The target was a zinc-binding domain-containing protein from Novosphingobium.

Target sequence: MARCADGLKIANSIFEAAAWSYSIRLTCKCGHTAVFDPHALWWLFERRGWNGSFVQAKRRFYCSECKKQRSWRFTAITLETCSDPPTISLPMPDEPVWKRAINRFRG

Starting minibinder sequence: MSEEEIREIVREFEEMFREAKRRARITARRKDGILYLKAVDEETGREYELNFFEDGRLVLNGRRNSLL

The predicted pose of the binder on its target:
Amino acid sequence: MARCADGLKIANSIFEAAAWSYSIRLTCKCGHTAVFDPHALWWLFERRGWNGSFVQAKRRFYCSECKKQRSWRFTAITLETCSDPPTISLPMPDEPVWKRAINRFRG
Amino acid sequence: MSEEEIREIVREFEEMFREAKRRARITARRKDGILYLKAVDEETGREYELNFFEDGRLVLNGRRNSLL
């Protein structure tokens, strides 16, 4: 369960971002960005069996542009929540798939 | 990345669309060490992408930040 501070919700995982409908922005060291829908990214990680915490999730990405320019920096990826619309299209989970996940979390 | 691994990834992507109850045409192409998956929703024409490096990590296909 994510913490609240003065009404501000802090998401530290893809699941938490999805629960509060925050988009997820990935930024590489060379300045390229991509914004993901949180539910679609959550579903992809679930199907891949990957840990969805932001600390671990960032390790699942490489930036191809950084790799072309400066190979040592292509793994320096930052994940953060944002309110921007997604710039990357991924398939969305069916409502029952997401509903089961959120219901298990909240009990 | 082996041909078997690629087929498994393509099948997983196909299954995601099937579970989402959407018909999509999926293509896979390899170039410069990257597996490019593209899906086109047959009903709406919407395009989706999912790209992997040879080690199985996802490719960040982003835009450059605005100059500020």

All structures and effects on binding described here came from computation, and none was measured experimentally.

The replacements E12→K, F53→W and R64→P, when placed in the starting binder, shifted predicted binding very unfavorably. Binder E12 had formed salt bridges with target R47 and R48, binder F53 had rested against target Y62, S64 and K67, and binder R64 had contacted target H32. The new design could not be placed reliably on the target. Charge reversal beside two arginines, a larger ring and a proline in a helix were all plausible liabilities, but their effects could not be separated.

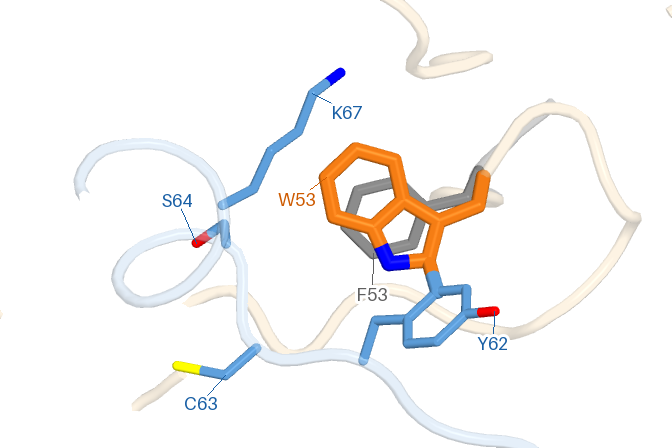
Binder F53→W is shown near target Y62, C63, S64 and K67, with the old side chain in gray, the new one in orange and target residues in blue. These views use one predicted model apiece and draw its polar contacts as dashes; the discussion ignores those that don't recur across predictions.

The variant carrying E19→T, L50→I and N65→V had a far looser predicted grip than the starting binder. Binder E19 had lain against target W43 and paired with R47, binder L50 had contacted target L44, and binder N65 had hydrogen-bonded to the backbone of target G31. Threonine could not supply the salt bridge, nor valine a side-chain hydrogen bond. With no dependable model of the complex, however, the responsible replacement was unclear.

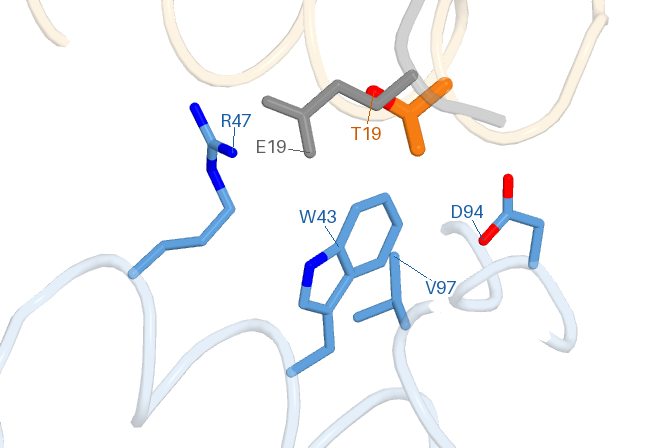
Binder E19→T is shown with target W43, R47, D94 and V97.

For F17→M, L50→I and N65→I, the computed verdict on binding was neutral. Binder M17 kept the contact with target P91, I50 moved from target L44 to L90 and P91, and I65 exchanged the hydrogen bonds to target G31 for contact with T33. Binder R57 gained target F61, while binder F53 lost target S64 and K67 and binder D55 lost its hydrogen bond to target Y62. Gains and losses may have offset each other, and the starting binder remained the running best.

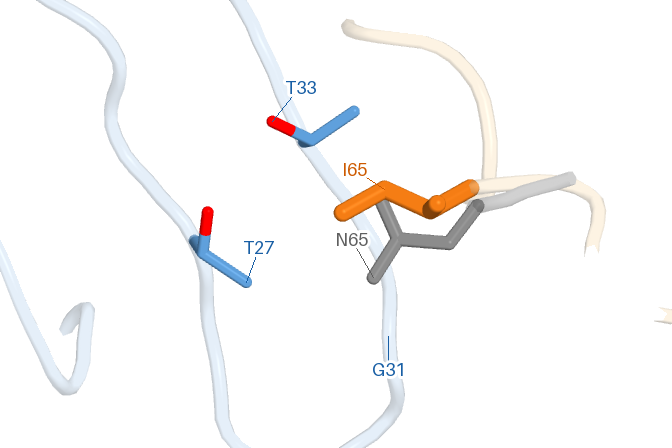
Binder N65→I is shown with target T27, G31 and T33.

Introducing M16→E, F17→L and R63→H moved predicted binding sharply in the unfavorable direction. Binder M16 had nestled among target W43, L44, R47 and P91, binder F17 had also met P91, and binder R63 had shared a backbone hydrogen bond with target T33. The new design sat differently on the target: E16 only grazed target K67, H63 only grazed target R60, and L17 had no consistent partner. Placing a charge on a largely hydrophobic patch was a likely contributor, though it was not tested alone.

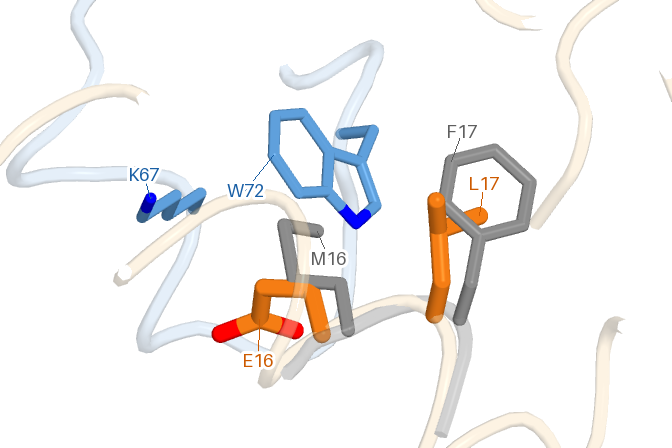
Binder M16→E and F17→L are shown with target K67 and W72, with the old binder superimposed on the new pose.

With E19→D, G56→L and N65→M, the modelled hold on the target was much weaker than that of the running best, and no reliable binding arrangement emerged. Aspartate kept the charge of binder E19 but offered less reach toward target W43 and R47. Leucine added bulk where binder G56 had lightly brushed target W50, and methionine removed the amide of binder N65 beside target G31. Any of these could have mattered.

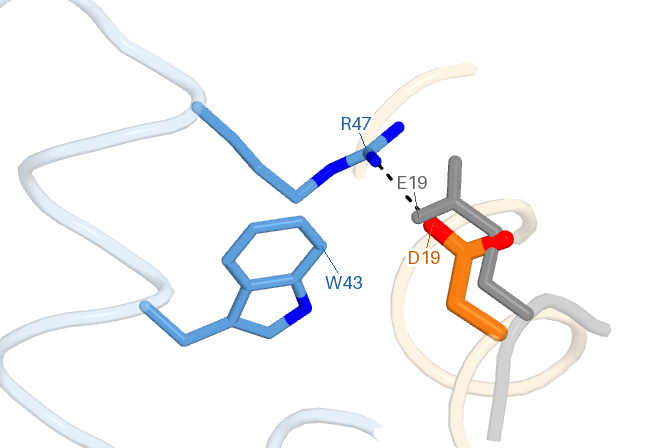
Binder E19→D is shown with target W43 and R47.

The predicted verdict on N61→D was favorable. In this binder loop, asparagine had made marginal contact with target S64 and I88, and aspartate kept only the former. The neighboring binder L60 gained a backbone hydrogen bond with target S64, while binder D55 no longer leaned on target Y62. Aspartate may have helped seat the loop, and its charge may have suited a surface bearing target K67. This design became the running best.

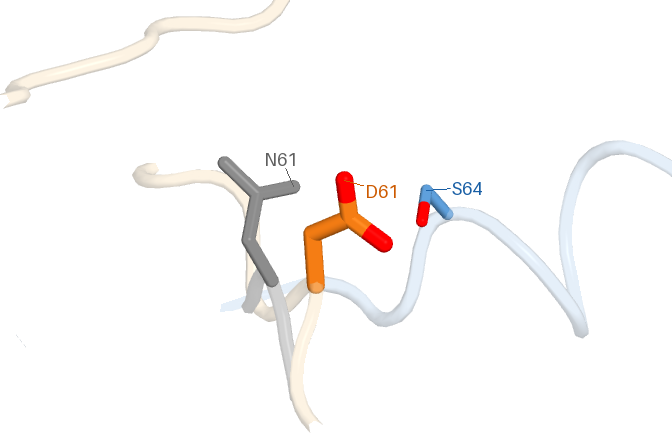
Binder N61→D is shown with target S64.

K21→R, when placed in the running best, shifted predicted binding unfavorably. Both side chains formed a salt bridge from this binder loop to target D94, so arginine brought no new partner. Binder E12 switched its salt bridge from target R47 to R48. These small differences did not explain the decline.

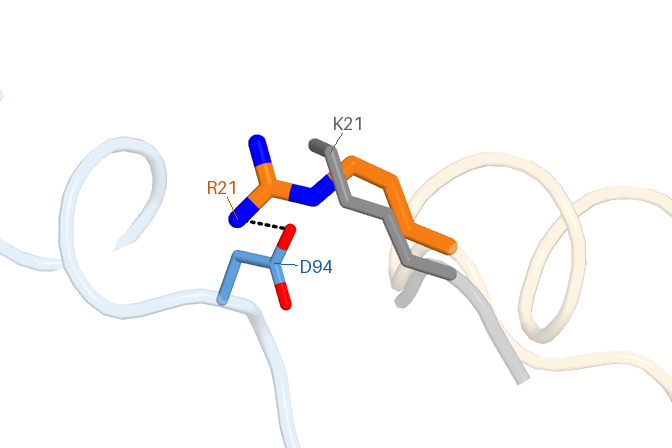
Binder K21→R is shown with target D94.

The E12→P variant's computed grip was far looser than that of the running best. Binder E12, in the first helix, had paired with target R47, and the proline design found no trustworthy position on the target. Proline removes both the negative charge and a backbone hydrogen-bond donor, so a lost salt bridge, a distorted helix or both could have been responsible. The earlier design containing E12→K had also lacked an acid here.

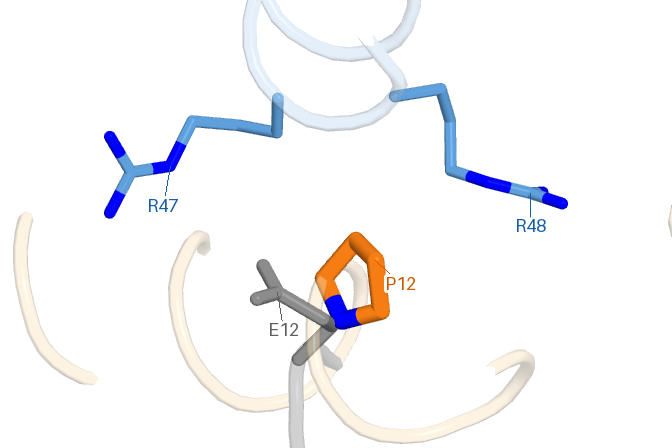
Binder E12→P is shown with target R47 and R48.

For F53→L, the binding prediction was strongly unfavorable. From the binder's third strand, phenylalanine had spanned target Y62, S64 and K67, whereas leucine reached only Y62. Binder L60 also lost target A34, binder E12 moved from target R47 to R48, and binder R46 gained a hydrogen bond to target S89. The flat aromatic ring probably fitted this surface better than a branched chain. Lost reach was unlikely to be the whole explanation, since F53 had given up the same contacts in the earlier neutral design.

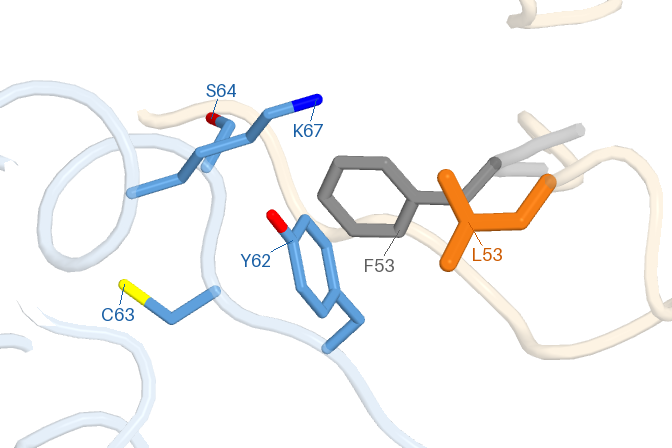
Binder F53→L is shown with target Y62, C63, S64 and K67.

Together, R22→I, V59→A and L60→M shifted predicted binding favorably. At binder loop position 60, leucine had contacted target L26, C28 and A34. Methionine gave up A34 but extended to target T27, H32, T33, C63 and I77, keeping the backbone hydrogen bond with Y62 and losing the one with S64. Its long, flexible chain appeared well suited to this recess. Binder A59 settled against target Y62, which valine had only skimmed, and binder I22 lightly met target P91, where arginine had lacked a steady partner.

Elsewhere, binder L50 gained target L90 and binder R57 gained target F61, while binder F13 lost target P91 and binder F53 lost target S64. No replacement could be credited individually, and all three were carried into the new running best.

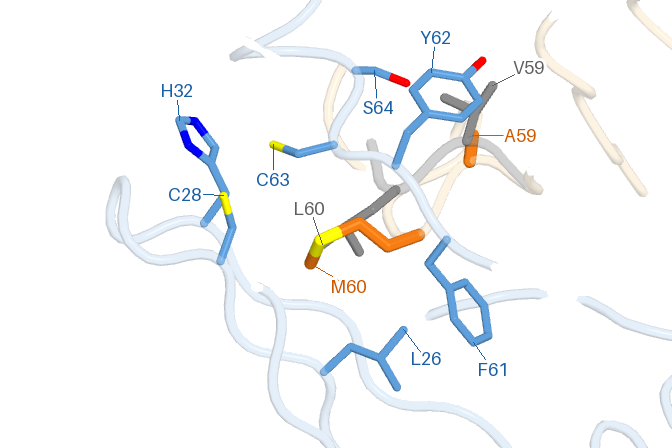
Binder L60→M and V59→A are shown with target L26, C28, H32, F61, Y62, C63 and S64.

The variant with E15→G, F53→V and M60→Y was predicted to hold the target more loosely. Binder position 15 remained at the fringe of target R47, although glycine may have weakened the helix. Binder V53 kept target Y62 but lost the contacts phenylalanine had made with K67 and W72. Binder Y60 gained target A34, F61 and hydrogen bonding to S64, but left T27, C28, H32, T33 and I77. Binder A59 also lost target Y62. Poorer fit at positions 53 and 60 was a plausible cause, but neither was isolated.

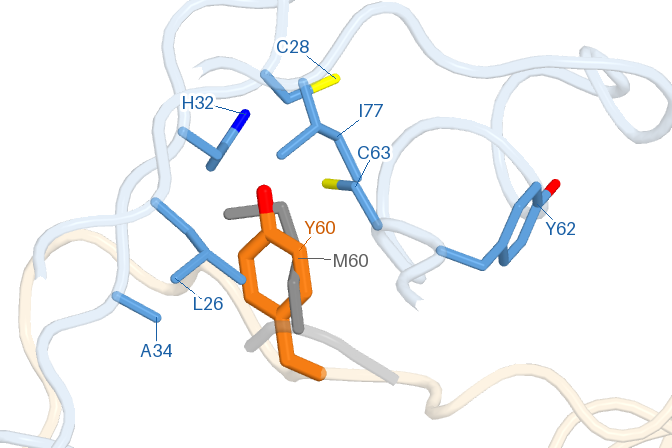
Binder M60→Y is shown with target L26, C28, H32, A34, Y62, C63 and I77.

The computed verdict on M16→R was strongly unfavorable. Arginine in the binder's first helix still contacted target W43 and L44 but lost R47 and P91. Binder L50 lost target L90, while binder L58 gained target L44. A positive charge was probably ill suited to a hydrophobic patch bordered by target arginines. Along with the earlier design containing M16→E, this suggested that the site preferred an uncharged side chain.

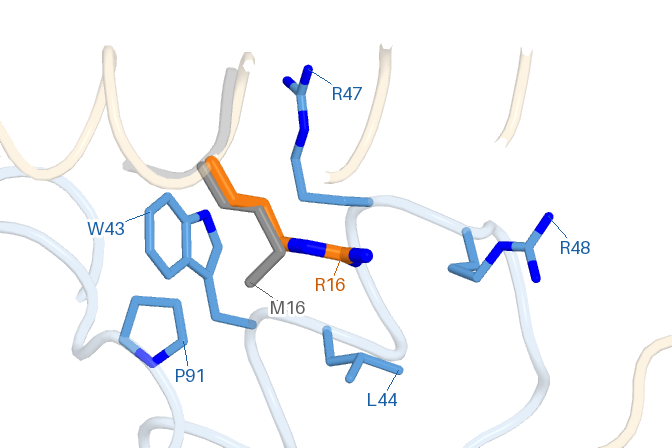
Binder M16→R is shown with target W43, L44, R47, R48 and P91.

Placing I22→W in the running best caused a large unfavorable shift in predicted binding. Tryptophan in this binder loop made fuller contact with target P91 than isoleucine had. However, binder Y48 lost target L90 and P91, and binder L50 lost target L44. The bulky ring apparently gained its contact by displacing more useful ones nearby.

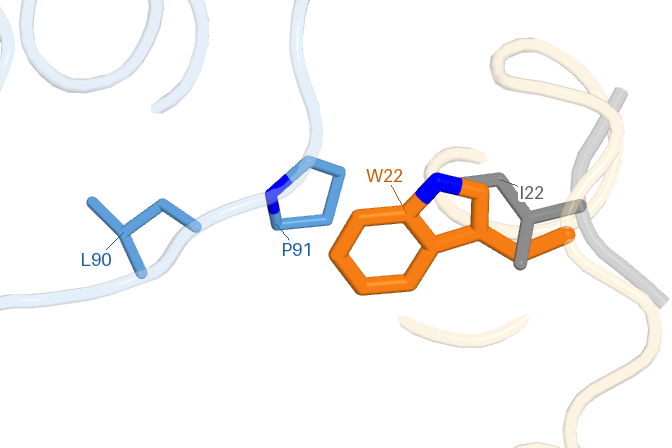
Binder I22→W is shown with target L90 and P91.

With F17→A, R57→K and M60→L, the modelled grip was looser than that of the running best. Binder A17 lost target P91, although binder F13 and I22 now lay against it. Binder K57 kept target R60 and Y62 but lost F61. Binder L60 retained target L26 and I77 and gained A34 and a backbone hydrogen bond with S64, but gave up T27, C28, H32, T33 and C63. The result was consistent with a preference for methionine, though the other replacements also removed contacts.

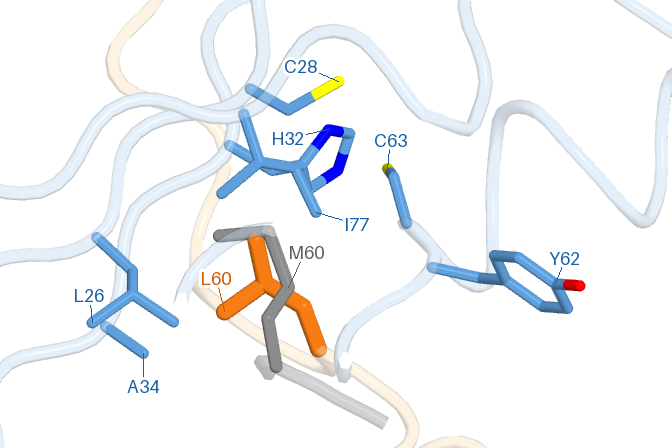
Binder M60→L is shown with target L26, C28, H32, A34, Y62, C63 and I77.

For I9→M, R57→E and A59→F, the predicted verdict was very unfavorable. Binder position 9 stayed in slight contact with target R48. In the binder's fourth strand, E57 kept target R60 but lost F61 and Y62, while F59 reached beyond target Y62 to S64 and K67. The adjacent binder M60 lost target C63. Glutamate may have covered the aromatic residues less well than arginine, and phenylalanine may have crowded the strand, but their contributions were not separated.

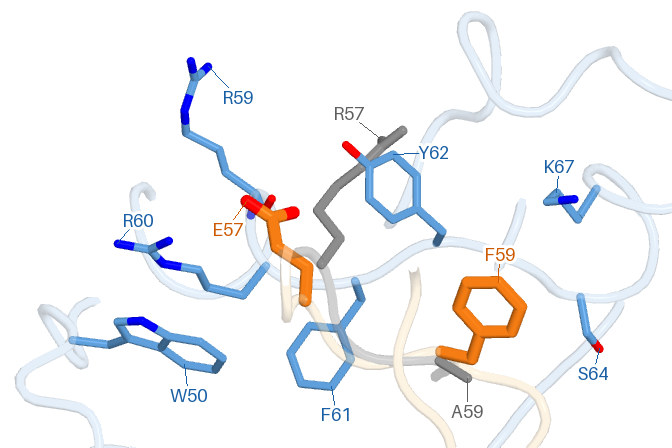
Binder R57→E and A59→F are shown with target W50, R59, R60, F61, Y62, S64 and K67.

D61→E shifted the running best's predicted binding unfavorably. Binder D61 had by now formed a hydrogen bond with target S64, and glutamate preserved it. Binder M60 and R63 gained backbone hydrogen bonds with target S64 and T33, respectively, and binder L58 gained target L44, while binder L50 lost target L90. The contacts gave no clear explanation, but the result suggested that length mattered here as well as charge.

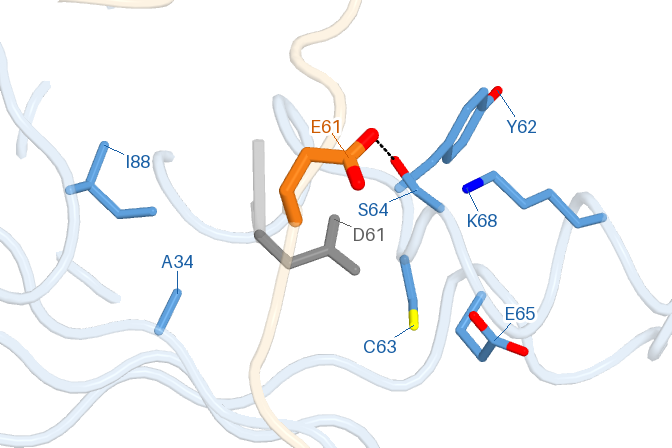
Binder D61→E is shown with target A34, Y62, C63, S64, E65, K68 and I88.

The best design overall carried R22→I, V59→A, L60→M and N61→D. It was predicted to bind far better than the starting binder, and its interface was modelled with confidence.

Final sequence: MSEEEIREIVREFEEMFREAKIRARITARRKDGILYLKAVDEETGREYELNFFEDGRLAMDGRRNSLL

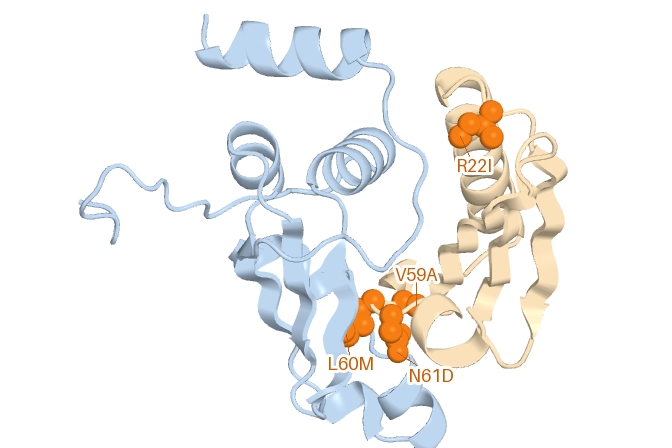
The whole final complex is shown with the target in pale blue, the binder in pale orange and the side chains that differ from the start as orange spheres.

The predictions favored a binder that covered two regions of this target. Around target W43, L44, L90 and P91, they favored hydrophobic side chains, particularly binder M16, supported by F17, A20, Y48 and L50. Complementary charges bordered this patch, with binder E12 and E19 facing target R48 and R47, and binder K21 facing target D94.

Around target Y62, they favored backbone hydrogen bonds from binder L58 and M60, phenylalanine at binder position 53, and a short acid at 61 beside target S64. Less certainly, because these were only changed in combination, they favored arginine at 57, a small residue at 59, and a flexible methionine at 60 reaching toward target L26, C28 and I77. They disfavored charge at binder position 16, proline at 12, arginine at 21, tryptophan at 22, leucine at 53 and glutamate at 61. Neither a conservative replacement nor an added local contact was enough to ensure better predicted binding.